Antibody variants against a RelE/ParE family toxin

The target is a bacterial RelE/ParE family toxin of a type II toxin-antitoxin system.

Target sequence: MEIRRYTTASGRCPVDEYLDRLQKEERAEVIAVLESLSREGLKTPLVSMRHIDGKLWELRISRTRIFYVVVFGNAMVLLHAYKKQGQKAPHGKIRTALQRMADALT

Starting antibody Fv, numbered sequentially along each chain: VH: EVQLVQSGAEVKKPGSSVKVSCKASGYTSSIAADSWVRQAPGQGLEWMGEIIPSFDTTYYAQKFQGRVTITADESTSTAYMELSSLRSEDTAVYYCAREDFPAVSLTYWGQGTLVTVSS VL: NFMLTQPHSVSESPGKTVTISCTRSSGSIGDYSVQWYQQRPGSAPTTVIYRNKHRPSGVPDRFSGSIDSSSNSASLTISGLKTEDEADYYCQSSDDDSSVVVFGGGTKLTVL

Structure prediction before any mutation:
Amino acid sequence: MEIRRYTTASGRCPVDEYLDRLQKEERAEVIAVLESLSREGLKTPLVSMRHIDGKLWELRISRTRIFYVVVFGNAMVLLHAYKKQGQKAPHGKIRTALQRMADALT
Amino acid sequence: EVQLVQSGAEVKKPGSSVKVSCKASGYTSSIAADSWVRQAPGQGLEWMGEIIPSFDTTYYAQKFQGRVTITADESTSTAYMELSSLRSEDTAVYYCAREDFPAVSLTYWGQGTLVTVSS
Amino acid sequence: NFMLTQPHSVSESPGKTVTISCTRSSGSIGDYSVQWYQQRPGSAPTTVIYRNKHRPSGVPDRFSGSIDSSSNSASLTISGLKTEDEADYYCQSSDDDSSVVVFGGGTKLTVL
């Protein structure tokens, strides 16, 4: 499975910006799970997933949450990441993910 | 196609509350936000807040925090906006609007509800 | 948060071209979707441009949208102006982690 990361028009990669803010051990854990996902696909035992709406899904890795969409050609596009602070995704995180998903699908 | 039909015009006294309804017909996404936007006479569009019905989560513009309540009833495809402690400057046309996917724009708008606050 | 600044009014003759600007106060304009709405008197707004440059079905191709990173602005361009284009036009955008929807102040287009 190919793992892609959404890039803004100015060349920013918001998921990478999030990962850069994590402490070294937490970042390494997230990266290891993403590498396992790339090699083994969605059947890897290292990943937990939640459906949000339509094509929008969320990866759950420790306290890290990553919104994604699967696109044509069996690729996963990582859209937006945040650290869990409550039971539900914050409204703004979902809106940002939905806007990026629309861009990635078209 | 989605159509949004709002409740009728209202005349209110200062200090009272108003509750405007917005019924959707046609296809909707369970994750699409229902937004409320107002427009005072001769003024621009002002976003008040929104709800994502599937999460029962609301967000309000800071100007309206504490006075506005937005709710949704998924079983009837109806959203509600209640504004309390009304003042004369709350006189406006109140619109409901819904996002379209994949456009991610406020594509569907209700016809507007005129709320007049006068003594 | 951020602001979107539009000129208060623009005017131009039928058949000509007009451009309405929308300048973002903070954050890069290209990093956030920009929508444009047309509002005729007595009517609800309608979308003429979404996600910077796309037209909804039924919107003529003489309406176009663009962004310019150097001025941190979006633009709505209407070519071949018609008297029916006389309306108020609003830009709209958001940001990464805010659930705030921001409208520009609006631009009144007069077709003379």

Every structure and binding outcome here is computed, and none has been measured.

The first candidate, heavy-chain E50L, is a predicted step backward in binding from the starting design, which remains the reference. E50, in CDR-H2, forms a salt bridge with target R95. Leucine has no charge to offer the arginine, a likely cause, although the variant cannot be placed reliably on the target.

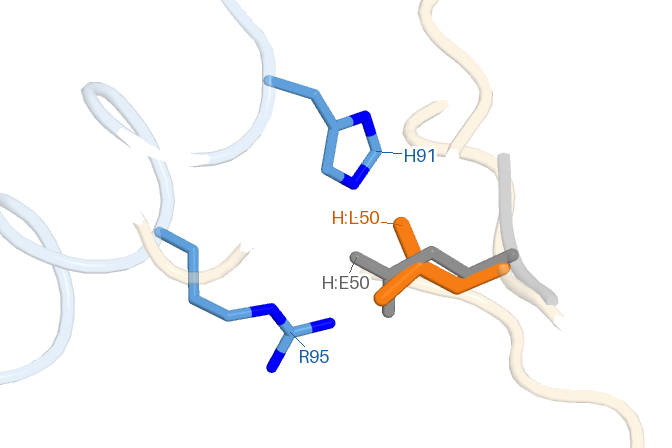
Heavy-chain E50L is laid onto the reference pose near target H91 and R95, with the old side chain gray, the new one orange and target residues blue. Throughout, dashed lines are the polar contacts of just the one model drawn; some don't hold up in repeat predictions, and the text doesn't count them.

By the model's reckoning, heavy-chain S30L makes a stronger binder, and it becomes the reference. In CDR-H1, S30 hydrogen-bonds to target D53, whereas leucine finds no lasting partner. The benefit may be indirect: heavy-chain S54 and F55 now engage target D53, and heavy-chain I52 reaches target L98, although contacts with target Q99 and A102 lapse.

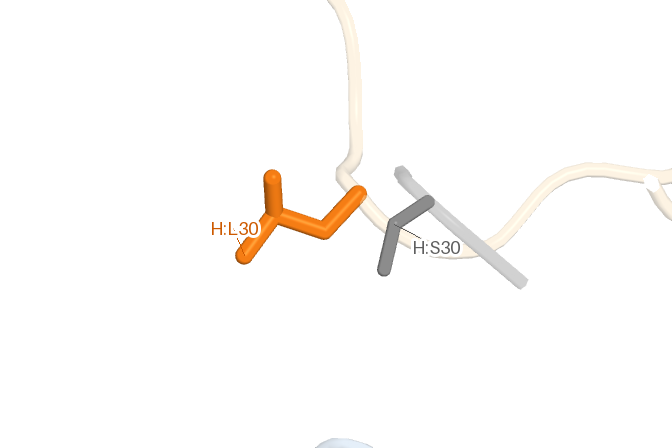
Heavy-chain S30L is shown with the old binder laid onto the new pose and no target residue close enough to draw.

With heavy-chain E50G, the binder is expected to underperform the reference. Here E50 lies against target H91 and hydrogen-bonds to it, besides pairing with target R95. Glycine only grazes H91, and the rearranged contacts elsewhere in CDR-H2 apparently cannot replace the missing side chain.

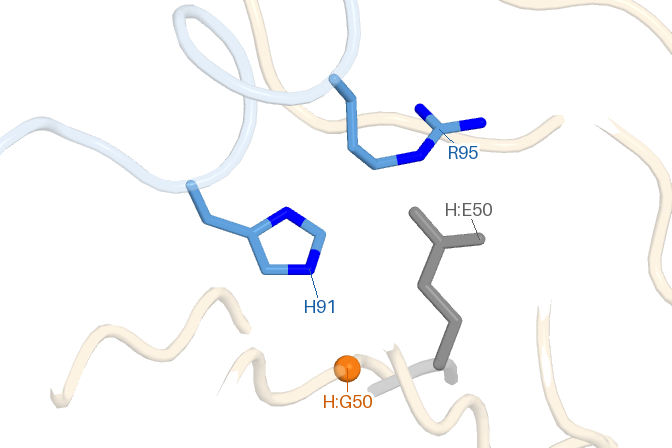
Heavy-chain E50G is shown with target H91 and R95.

If the binder undergoes heavy-chain E99T, its complex is predicted to form about as readily. The CDR-H3 glutamate makes a salt bridge with target R95, which threonine scarcely reaches. This bridge therefore seems dispensable, perhaps because heavy-chain E50 also pairs with that arginine. The reference keeps E99.

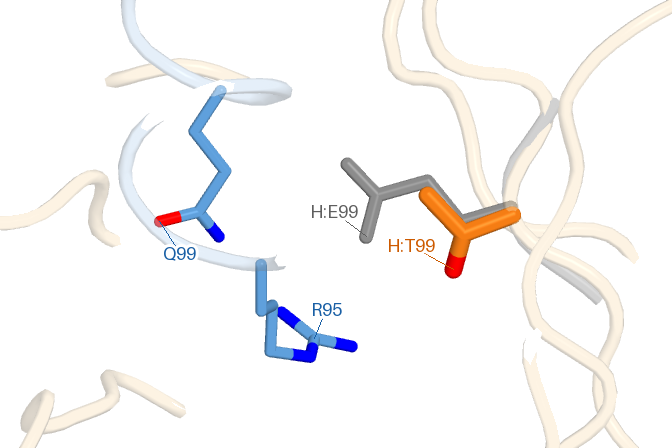
Heavy-chain E99T is shown with target R95 and Q99.

Heavy-chain P102S is modelled as probably a better binder and joins S30L in the reference. The CDR-H3 proline only brushes target A102 and L105, and serine holds no steady contact. Light-chain D97 also loses its salt bridge with target K93, so the contacts do not explain the gain.

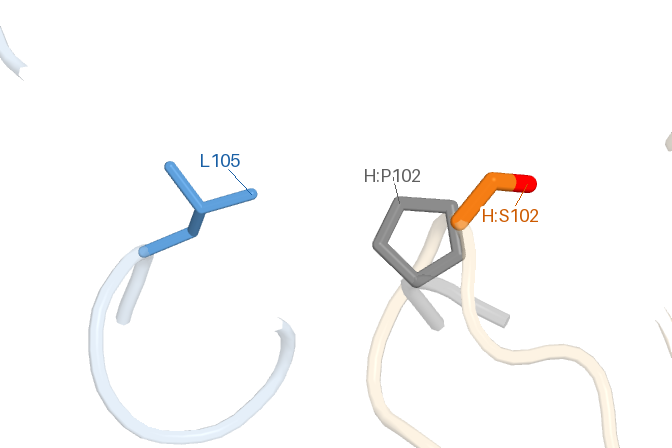
Heavy-chain P102S is shown with target L105.

The prediction makes heavy-chain F101V a loser for binding, by a wide margin. The CDR-H3 phenylalanine rests against target L98 and Q99, while valine reaches only L98. The pose shifts, and heavy-chain E50 loses its packing against target H91 and R95. The large ring probably helps seat the antibody on this helix.

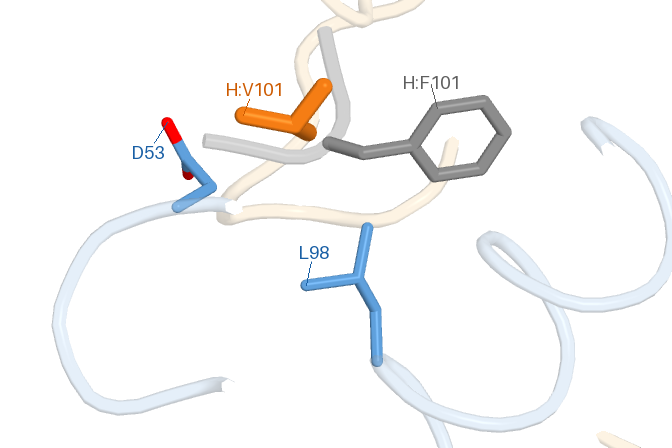
Heavy-chain F101V is shown near target D53 and L98, with the old binder laid onto the new pose.

In terms of predicted binding, light-chain S28G is neither a gain nor a loss, and it is not carried forward. The CDR-L1 serine only skims target S10 and R12, so little seems to be sacrificed when glycine leaves them untouched.

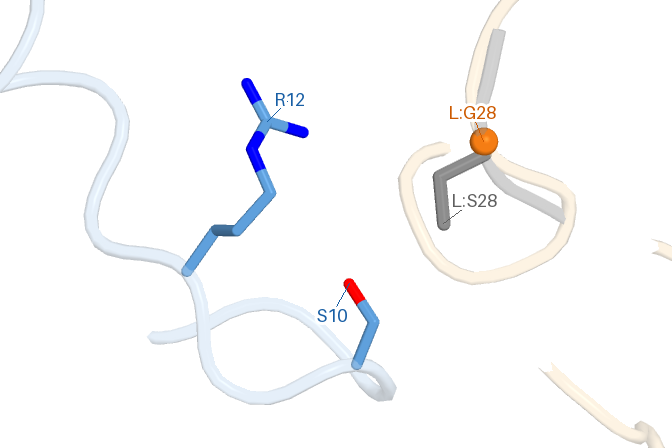
Light-chain S28G is shown with target S10 and R12.

By the model's reckoning, heavy-chain E50Y gives a far weaker binder than the reference. Tyrosine still lies against target R95, but the salt bridge is gone, as is the hydrogen bond to target H91. Leucine, glycine and tyrosine differ widely in size and all fall short, which suggests that the carboxylate is what matters.

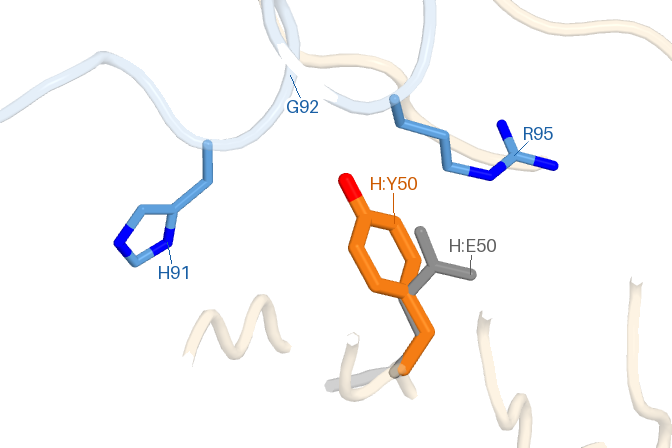
Heavy-chain E50Y is shown with target H91, G92 and R95.

With heavy-chain E99D, the binder is expected to track the reference closely. The shorter aspartate keeps the salt bridge with target R95 but drops glutamate's hydrogen bond to target Q99. Like the threonine candidate, this points to a tolerant position, and E99 again stays.

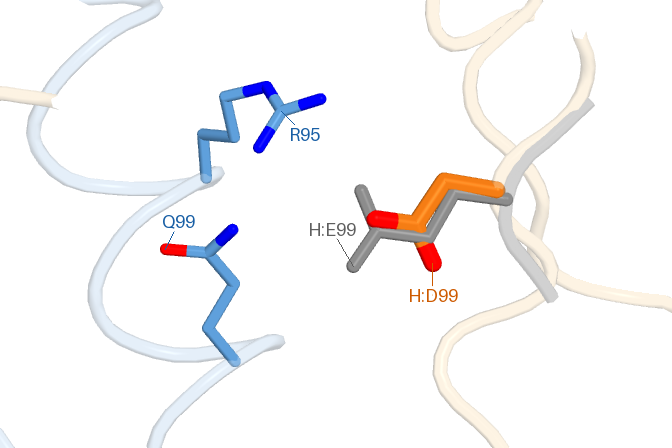
Heavy-chain E99D is shown with target R95 and Q99.

After light-chain V101Q, the complex is predicted to form far less readily. The CDR-L3 valine sits against target R95, which glutamine hardly meets. Packing against target L56, I94 and T96 is also reduced, and new salt bridges elsewhere do not compensate. A compact nonpolar side chain may fit beside the arginine better than a longer polar one.

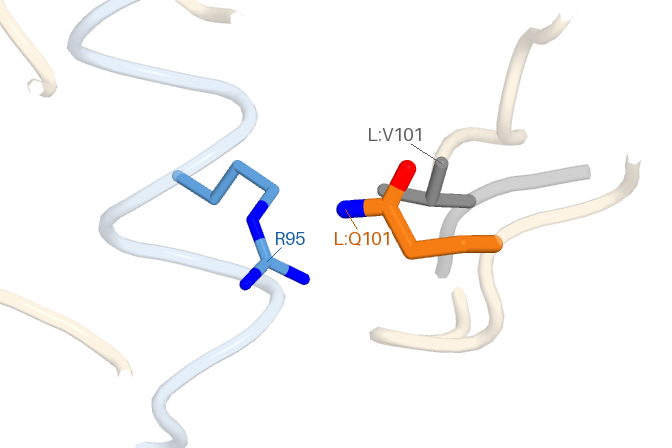
Light-chain V101Q is shown with target R95.

Heavy-chain I52D is computed to be probably a worse binder. The CDR-H2 isoleucine spans target H91, R95 and L98, along one face of a helix, whereas aspartate keeps only H91. The pose shifts, and heavy-chain E50 loses its hydrogen bond to target H91. A short, charged group seems poorly suited to covering this partly nonpolar surface.

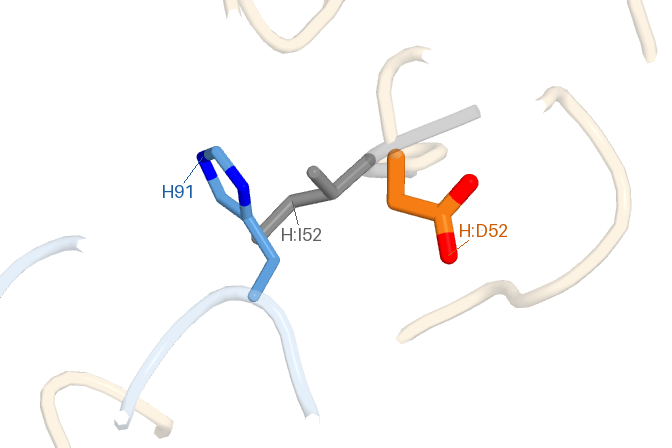
Heavy-chain I52D is shown near target H91, with the old binder laid onto the new pose.

The prediction calls light-chain Y32E neutral for binding, so the reference keeps its CDR-L1 tyrosine. Both side chains lean on target T96, and glutamate adds a hydrogen bond to it. Other light-chain contacts appear while heavy-chain E50 and I52 lose packing against target R95, and these changes may cancel.

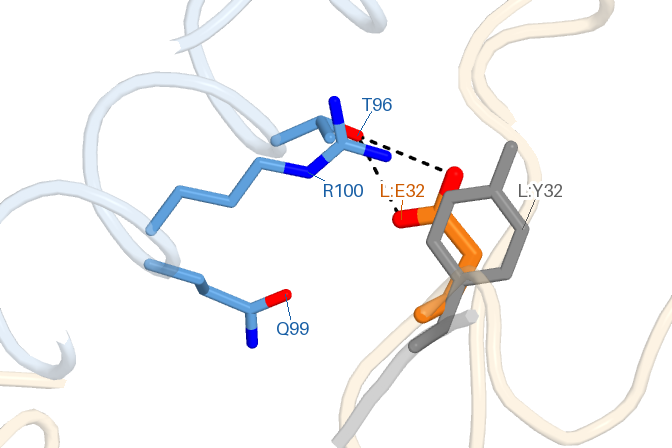
Light-chain Y32E is shown with target T96, Q99 and R100.

In terms of modelled binding, heavy-chain D56S is a large step backward. D56, in CDR-H2, uses its backbone to hydrogen-bond to target K88, while serine has no persistent contact. Some packing against target I94 and R95 goes too. The loop may sit differently, although these changes hardly account for so large a drop.

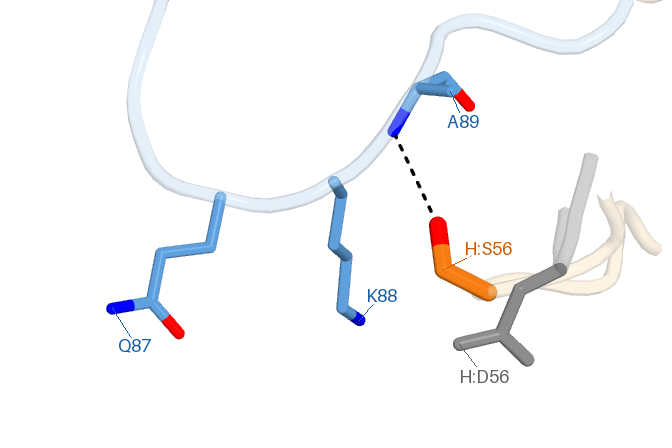
Heavy-chain D56S is shown near target Q87, K88 and A89, with the old binder laid onto the new pose.

The model rates light-chain R51N a far weaker binder than the reference. The CDR-L2 arginine lies against target D103, forms a salt bridge with it and hydrogen-bonds to target T106. Asparagine presumably lacks the reach and charge for this, but the variant's pose is too uncertain to assign contacts.

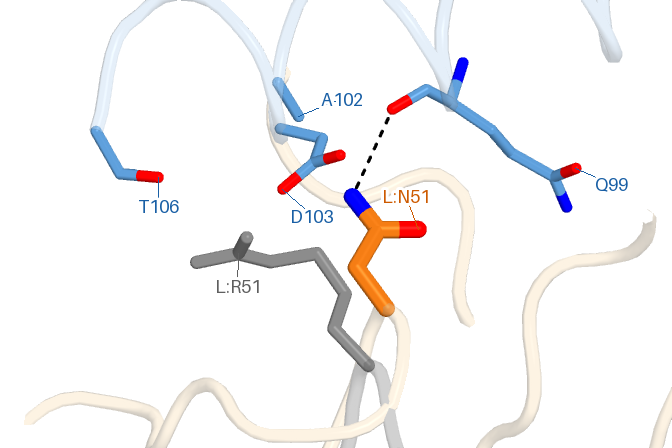
Light-chain R51N is shown with target Q99, A102, D103 and T106.

With heavy-chain D56W, predicted binding stays close to the reference, and the swap is not kept. Tryptophan only brushes target K88, without aspartate's backbone hydrogen bond. Losing that bond or the negative charge therefore cannot alone explain the serine result, and the contacts leave the difference unresolved.

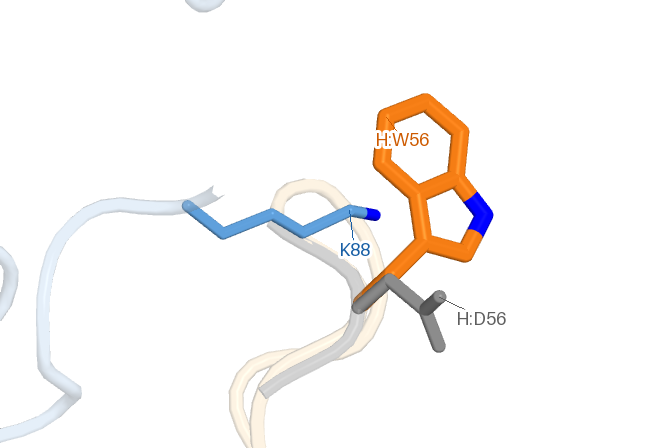
Heavy-chain D56W is shown with target K88.

If the binder undergoes heavy-chain T57S, its complex is predicted to form more readily, and this candidate becomes the reference. The CDR-H2 threonine hydrogen-bonds to target H91 and nestles against both it and target I94. Serine gives up the packing but adds a hydrogen bond from its backbone to H91. Removing the methyl group may let the loop settle better against the histidine.

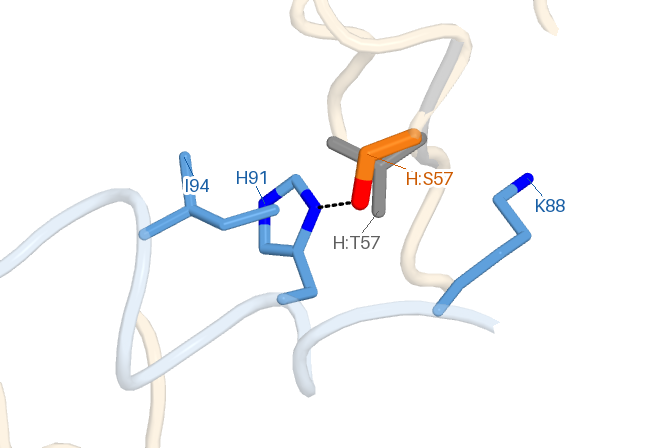
Heavy-chain T57S is shown with target K88, H91 and I94.

The best design overall carries heavy-chain S30L+P102S+T57S and an unchanged light chain. It is predicted to bind far better than the start, with a confidently modelled interface.

Final sequence: VH: EVQLVQSGAEVKKPGSSVKVSCKASGYTSLIAADSWVRQAPGQGLEWMGEIIPSFDSTYYAQKFQGRVTITADESTSTAYMELSSLRSEDTAVYYCAREDFSAVSLTYWGQGTLVTVSS VL: NFMLTQPHSVSESPGKTVTISCTRSSGSIGDYSVQWYQQRPGSAPTTVIYRNKHRPSGVPDRFSGSIDSSSNSASLTISGLKTEDEADYYCQSSDDDSSVVVFGGGTKLTVL

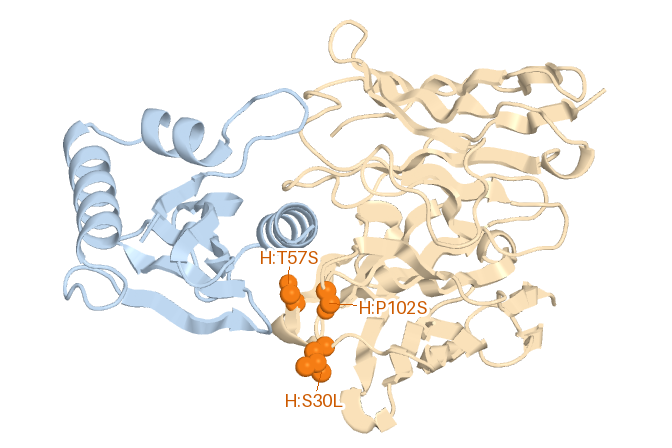
The whole final complex is shown with the target pale blue, the binder pale orange and the side chains of heavy-chain S30L+P102S+T57S as orange spheres.

For this target, the predictions favor a binder centered on the helix face bearing H91, R95 and L98. They favor an acid at heavy-chain 50 to meet target H91 and R95, with branched nonpolar side chains nearby at heavy-chain 52 and light-chain 101. A large aromatic ring at heavy-chain 101 covers target L98 and Q99, a small hydrogen-bonding residue at heavy-chain 57 suits target H91, and a long positive side chain at light-chain 51 pairs with target D103. In the final model, heavy-chain F55 also covers a nonpolar patch, and light-chain D31 and D96 pair with target R12 and K93, respectively, though no swap tests them.

The predictions also prefer leucine to serine at heavy-chain 30 and serine to proline at heavy-chain 102, without steady target contact from either. Heavy-chain 99 and light-chain 28 and 32 tolerate the swaps tried. The changes predicted to be worth avoiding are removing the charge at heavy-chain 50 or light-chain 51, shrinking heavy-chain F101, making heavy-chain 52 or light-chain 101 polar, and placing serine at heavy-chain 56.